Client: Which surface of the target does this nanobody cover?

Consultant: It lies across several strands of large ribosomal subunit protein bL17, reaching an adjoining loop and nearby helices. The structures and outcomes discussed here all come from computational prediction, not measurement.

Client: The target sequence is: MKHGKVHRKLNRTAEHRKAMFANMCAALIKHEQIVTTLPKAKELRPIVEKLVTLGKKGGLDKRRQAIAEMRDIEQVKKLFDVLAPRYKDRNGGYTRIIKAGFRYGDNAAMAVIEFVDRDEDAKGRDSGPTQDNSEAEAA

The starting nanobody is: QLQLVESGGGLVQAGGSLRLSCTASGSADVIGWFRQGPGKEREFVAYIEVASGAIYYADSVKGRFTISRDNAKNTLYLQMNSLKSEDTAVYYCAAILEGRYYYIIVWGKGTRVTVSS

Co-folded model of the target and the binder:
Amino acid sequence: MKHGKVHRKLNRTAEHRKAMFANMCAALIKHEQIVTTLPKAKELRPIVEKLVTLGKKGGLDKRRQAIAEMRDIEQVKKLFDVLAPRYKDRNGGYTRIIKAGFRYGDNAAMAVIEFVDRDEDAKGRDSGPTQDNSEAEAA
Amino acid sequence: QLQLVESGGGLVQAGGSLRLSCTASGSADVIGWFRQGPGKEREFVAYIEVASGAIYYADSVKGRFTISRDNAKNTLYLQMNSLKSEDTAVYYCAAILEGRYYYIIVWGKGTRVTVSS
């Protein structure tokens, strides 16, 4: 069954690209590590690092700017409340790119992009690392 | 959460062979191996696309390494032959889960392989 979502005339490749990178930024903030093509990872890095810098500066105007960029209120909250404090003493270089071979079929160069000092348990969760404490660590 | 447990690492002489295993607690779209040598970045080694069975190798290991899977045990293997000192690394099992514009990768803890000259 087709969705029947017809067809606005979206012949604007730049708008589709912006929507893709907004989605990928939100995904990287949410999961703290994602896989994509190497060219997309390289283009994503400066975008997401600018957003971390906005979060570090803080304030309502910076939060509005991040929302306009990502269109994902939940991940803007994580950016400002979790990631920005984590990197408050680091001056840039918040992310790392790892070459990840080539995709079958089209042989596209692939890469892992991740936050340095990432929360390894963040994957598949919406708002951050609260499940890290599920073991009830008594310390 | 998907968990990956590697085994089979150890010390081996150059020219020798070693077989790594990775047991997965769930399903993935792609499963494979990465490695990280001393002072180096983690790099791709080999993977299998689970649905199609398609296999891909890094050029540096083609002809020497063979990846395979036992579906009944949900276990991935890496047979490493003709080992060289350059193959010394921590080997990580990795599982890749498809998303909309990106993929999620899950790692094992790694198993150390040391190739002595």

Numbering is sequential along each chain, with no antibody scheme. What does Y101R do to the binder?

Consultant: It is expected to hurt. Y101, in the binder's third variable loop, CDR3, rests against the target's helical M20, N23 and M24. With arginine, the binder has no reliable placement. An aromatic ring probably suits those greasy methionines better than a charged group does.

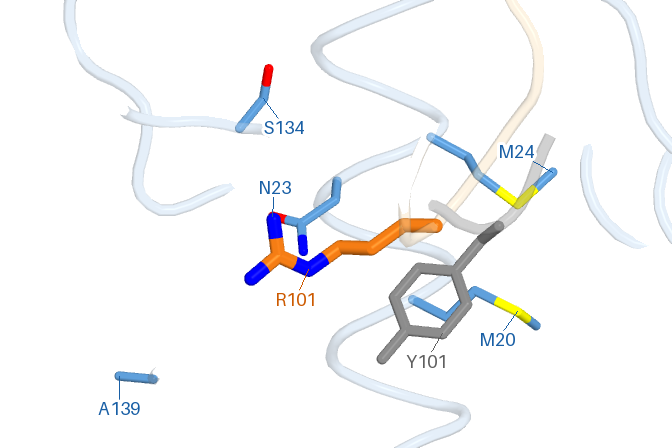
Y101R near target M20, N23 and M24, with the old side chain gray, the new one orange and target residues blue. In every panel, a dashed line is a polar contact in that particular model; the text goes by what most predictions agree on, which may be fewer bonds.

Client: What about Y102H together with I105L?

Consultant: The pair is expected to hurt. In CDR3, Y102 contacts target A27 and I34, while I105 lies against target Q33 and V35 and hydrogen-bonds through its backbone to K123. The variant's docking is uncertain. A smaller, more polar ring or altered branching could spoil the fit, but their effects cannot be separated.

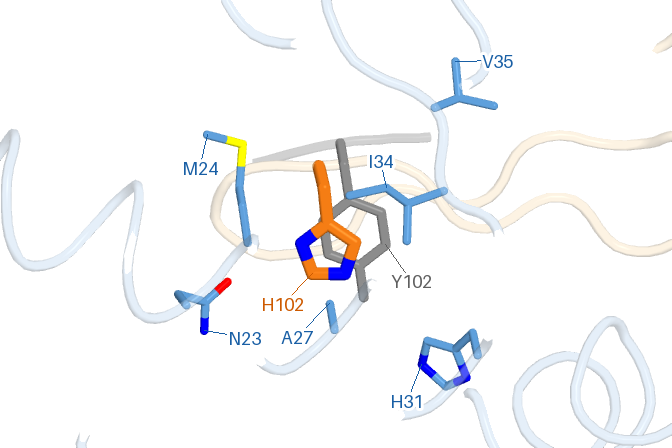
Y102H near target A27 and I34.

Client: And I55K?

Consultant: Little change is expected. Neither residue at this CDR2 position keeps contact with the target, which may explain why the charge is tolerated. Binder Y47 gains packing against target F102 without evident benefit. The start remains the incumbent, our best design so far.

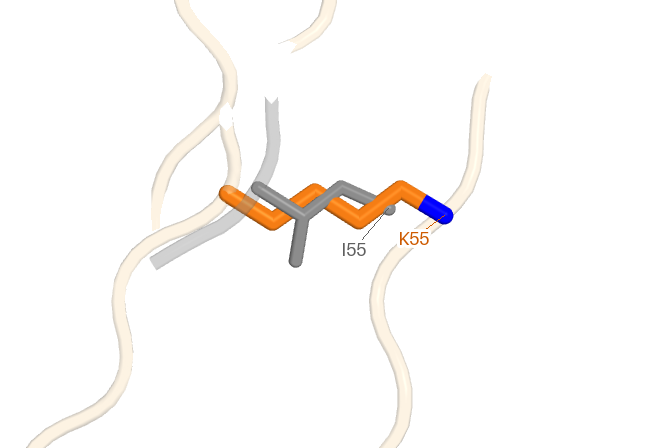
I55K, with no target residue close enough to draw.

Client: How does G99R fare?

Consultant: This substitution is expected to help, and it carries forward. Glycine at this CDR3 position has no stable partner, while arginine just grazes target S127. So faint a contact does not explain the gain.

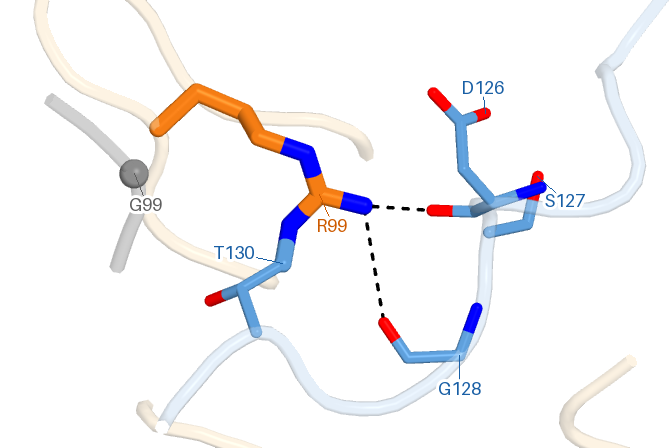
G99R near target D126, S127 and G128.

Client: With R99 in place, what does S27Y do?

Consultant: It is expected to make little difference, so the incumbent stays. Serine in CDR1 makes no lasting contact, and tyrosine only brushes target P129. Binder Y47 gains a hydrogen bond to the backbone of target Y104 while binder E49 loses its packing there, possibly an even trade.

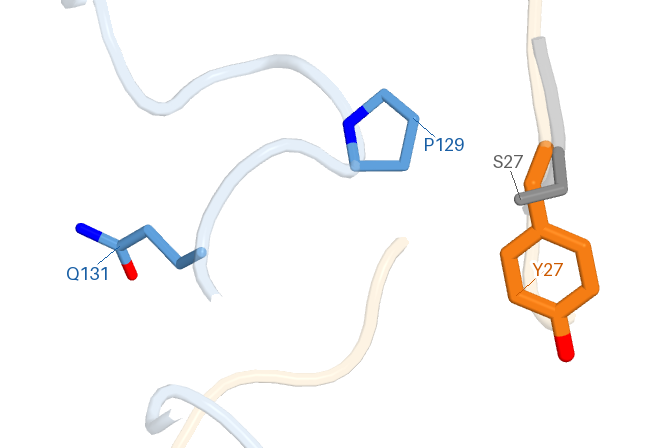
S27Y near target P129 and Q131.

Client: What happens with I105Q?

Consultant: That is expected to hurt badly. Isoleucine sits against the target strand at Q33 and V35, with its backbone bonded to target K123. Glutamine leaves the binder without a dependable pose. The likely problem is a polar amide where the strand favors a hydrophobic partner.

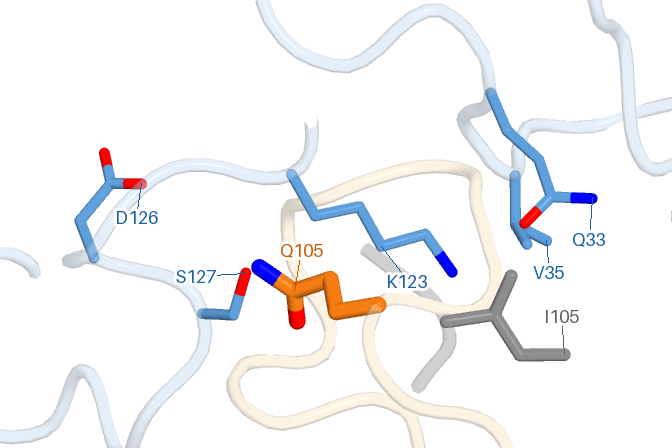
I105Q laid onto the earlier design's pose, near target Q33, V35 and K123.

Client: And I96L, near the start of CDR3?

Consultant: Leucine is expected to help, and joins R99 in the incumbent. Isoleucine has no consistent contact, whereas leucine reaches target V35, perhaps because it branches farther from the backbone. Binder Y47 and Y56 also gain packing against target F102, although binder Y103 loses its hydrogen bond to target R103.

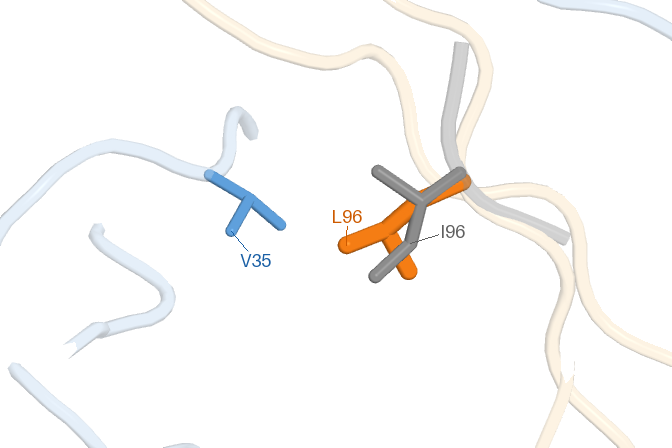
I96L beside target V35.

Client: How does E49P compare with that incumbent?

Consultant: It is expected to hurt. E49, at the edge of CDR2, leans on target Y104 and hydrogen-bonds to its backbone. Proline cannot make that side-chain bond and scarcely reaches Y104. Elsewhere, binder Y47 replaces binder F34 against target A100, and binder E41 gains a salt bridge to target R96, apparently without making up the loss.

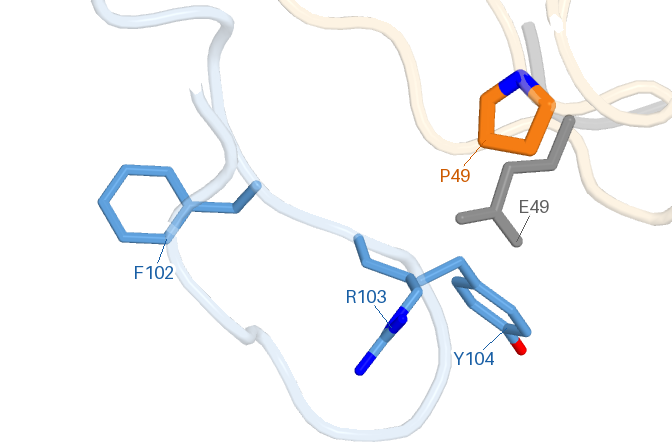
E49P near target F102, R103 and Y104.

Client: What about Y103T in CDR3?

Consultant: Threonine is expected to hurt a great deal. It keeps tyrosine's backbone-to-backbone hydrogen bond and packing with target V35, but loses target M110. This suggests that backbone pairing is not enough, and the side chain must also reach the methionine.

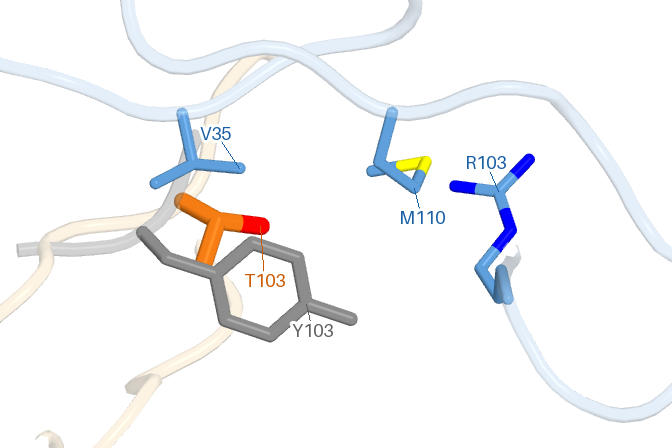
Y103T near target V35, R103 and M110.

Client: And V106Q?

Consultant: No real change is expected, and valine stays. Late in CDR3, it only skims target K123 and S127, and glutamine skims K123 alone. There seems to be little packing for a polar residue to disrupt.

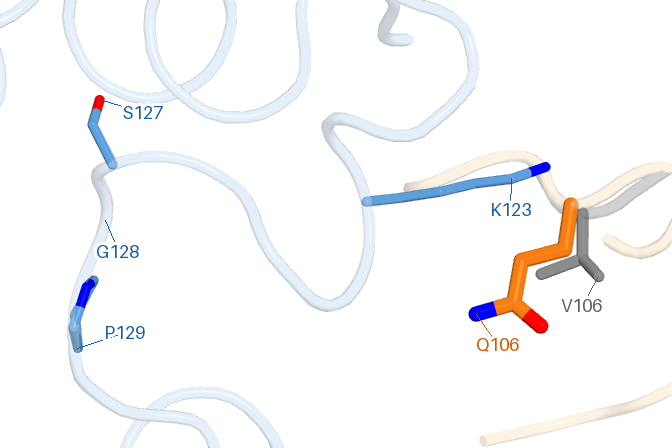
V106Q near target K123 and S127.

Client: What does Y102L do?

Consultant: This variant is expected to hurt. Leucine retains tyrosine's contacts with target A27 and I34 and adds M24, while the backbone of binder Y101 gains a hydrogen bond to target T36. These contacts do not account for the decline, though tyrosine's broad ring may fill the space between helix and strand better.

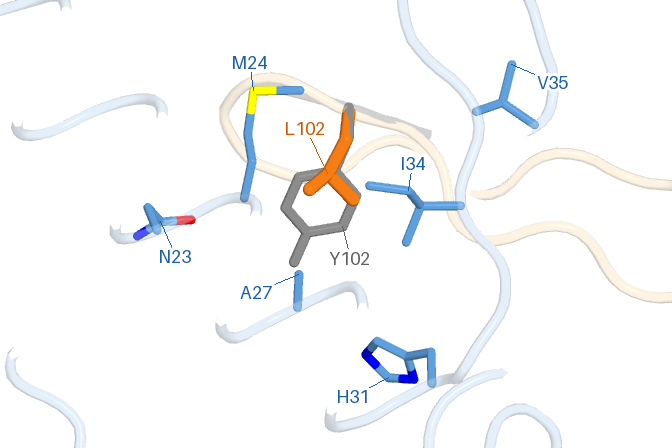
Y102L near target M24, A27 and I34.

Client: How about Y47P, in the framework just before CDR2?

Consultant: Proline is expected to hurt. Tyrosine lies against target F102 and hydrogen-bonds to the backbone of F102 and R103. Proline keeps none of this and may distort its own strand. Binder F34 and A54 also lose target A100 and Y104, respectively. New links from binder E41 to target R96 and binder Y103 to target R103 seem insufficient to compensate.

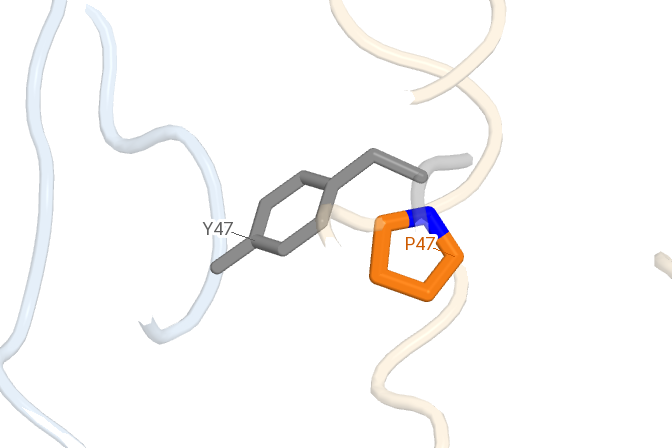
Y47P, with the old binder laid onto the new pose and no target residue close enough to draw.

Client: And A54K?

Consultant: The expected effect is neutral, so the incumbent stands. Alanine in CDR2 touches target Y104, whereas lysine finds no regular partner. That small contact appears dispensable.

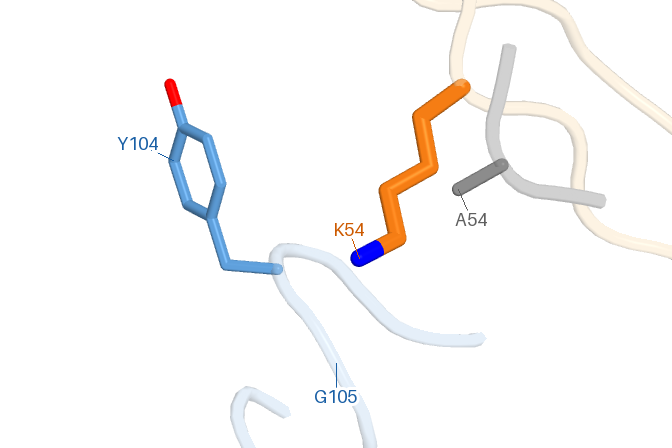
A54K near target Y104 and G105.

Client: What comes of combining Y103F and I104L?

Consultant: Together they are expected to neither help nor hurt, and are not kept. Phenylalanine loses packing against target V35 but preserves the backbone bond and, unlike threonine, contact with target M110. Leucine keeps target H31 and loses S127. The ring at binder position 103 probably matters more than its hydroxyl, although the substitutions could offset each other.

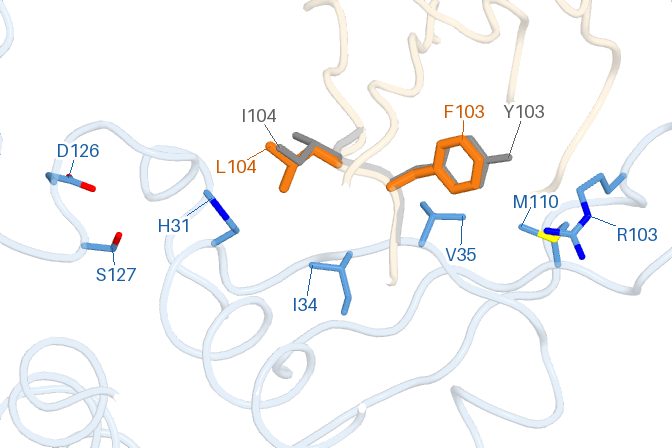
Y103F and I104L near target H31, V35, M110 and S127.

Client: What about L97R?

Consultant: It is expected to leave things much as they are, so leucine remains. This CDR3 side chain has no persistent target contact, and arginine only just reaches target G128, apparently adding little.

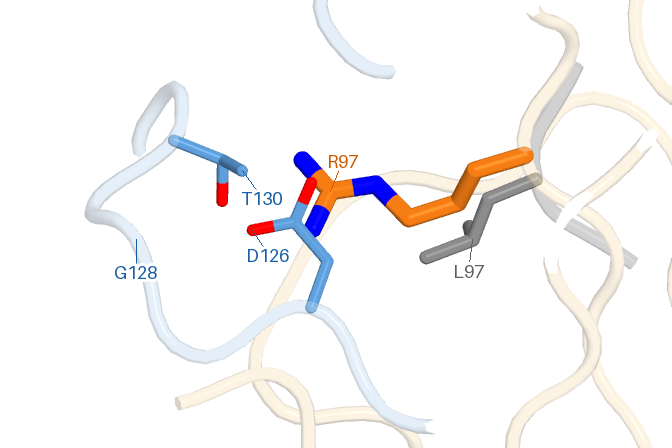
L97R near target D126, G128 and T130.

Client: And E49W with L97I?

Consultant: The pair is expected to help greatly, and becomes the incumbent. Glutamate contacts only target Y104, whereas tryptophan spreads across F102, R103 and Y104, hydrogen-bonding to the backbone of F102 instead of Y104. Its broad ring and NH donor plausibly suit this aromatic stretch. Binder Y47 adds packing and a hydrogen bond at target A100, and binder Y56 gains packing against target R103. Neither residue at binder position 97 holds a contact, so tryptophan is the likelier contributor, but no variant isolates it.

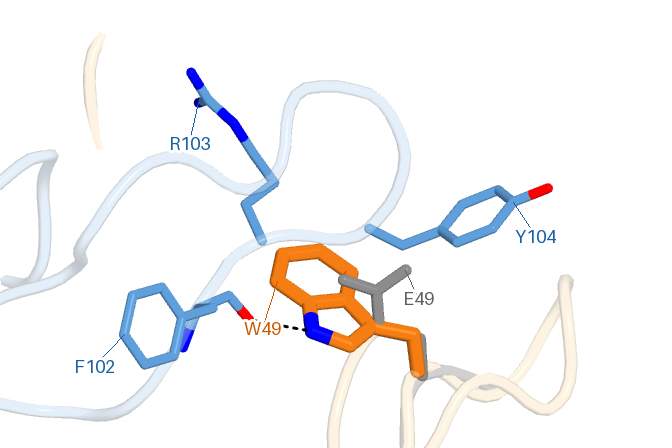
E49W beside target F102, R103 and Y104.

Client: Which design is best overall?

Consultant: The one carrying E49W, I96L, L97I and G99R. It is predicted to bind far better than the start, with a confidently modelled interface.

Its sequence is: QLQLVESGGGLVQAGGSLRLSCTASGSADVIGWFRQGPGKEREFVAYIWVASGAIYYADSVKGRFTISRDNAKNTLYLQMNSLKSEDTAVYYCAALIERRYYYIIVWGKGTRVTVSS

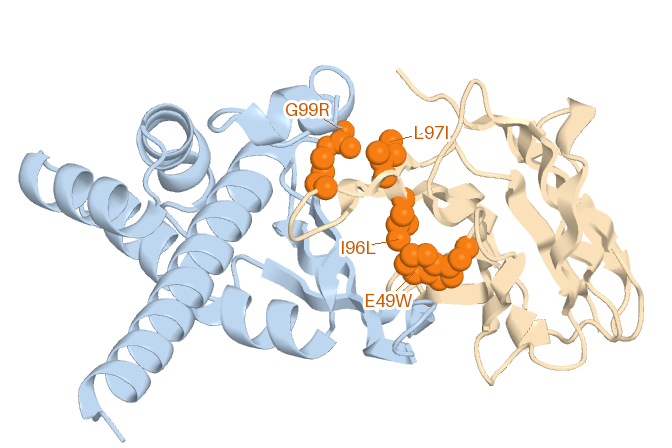
The final complex, with the target pale blue, the binder pale orange and side chains differing from the start as orange spheres.

Client: What does this target want from a binder?

Consultant: The predictions favor covering two patches. On the first, CDR3 supplies tyrosines at 101 and 102 against the target helix and I34, an aromatic ring at 103 reaching target M110, and hydrophobic L96 and I105 against target V35. On the second, binder Y47, W49 and Y56 cover target A100 through Y104 with aromatic side chains that also hydrogen-bond to its backbone. Binder R99 is favored too, for unclear reasons.

They argue against arginine at binder position 101, leucine at 102, a short side chain at 103, a polar one at 105, and proline at 47 or 49.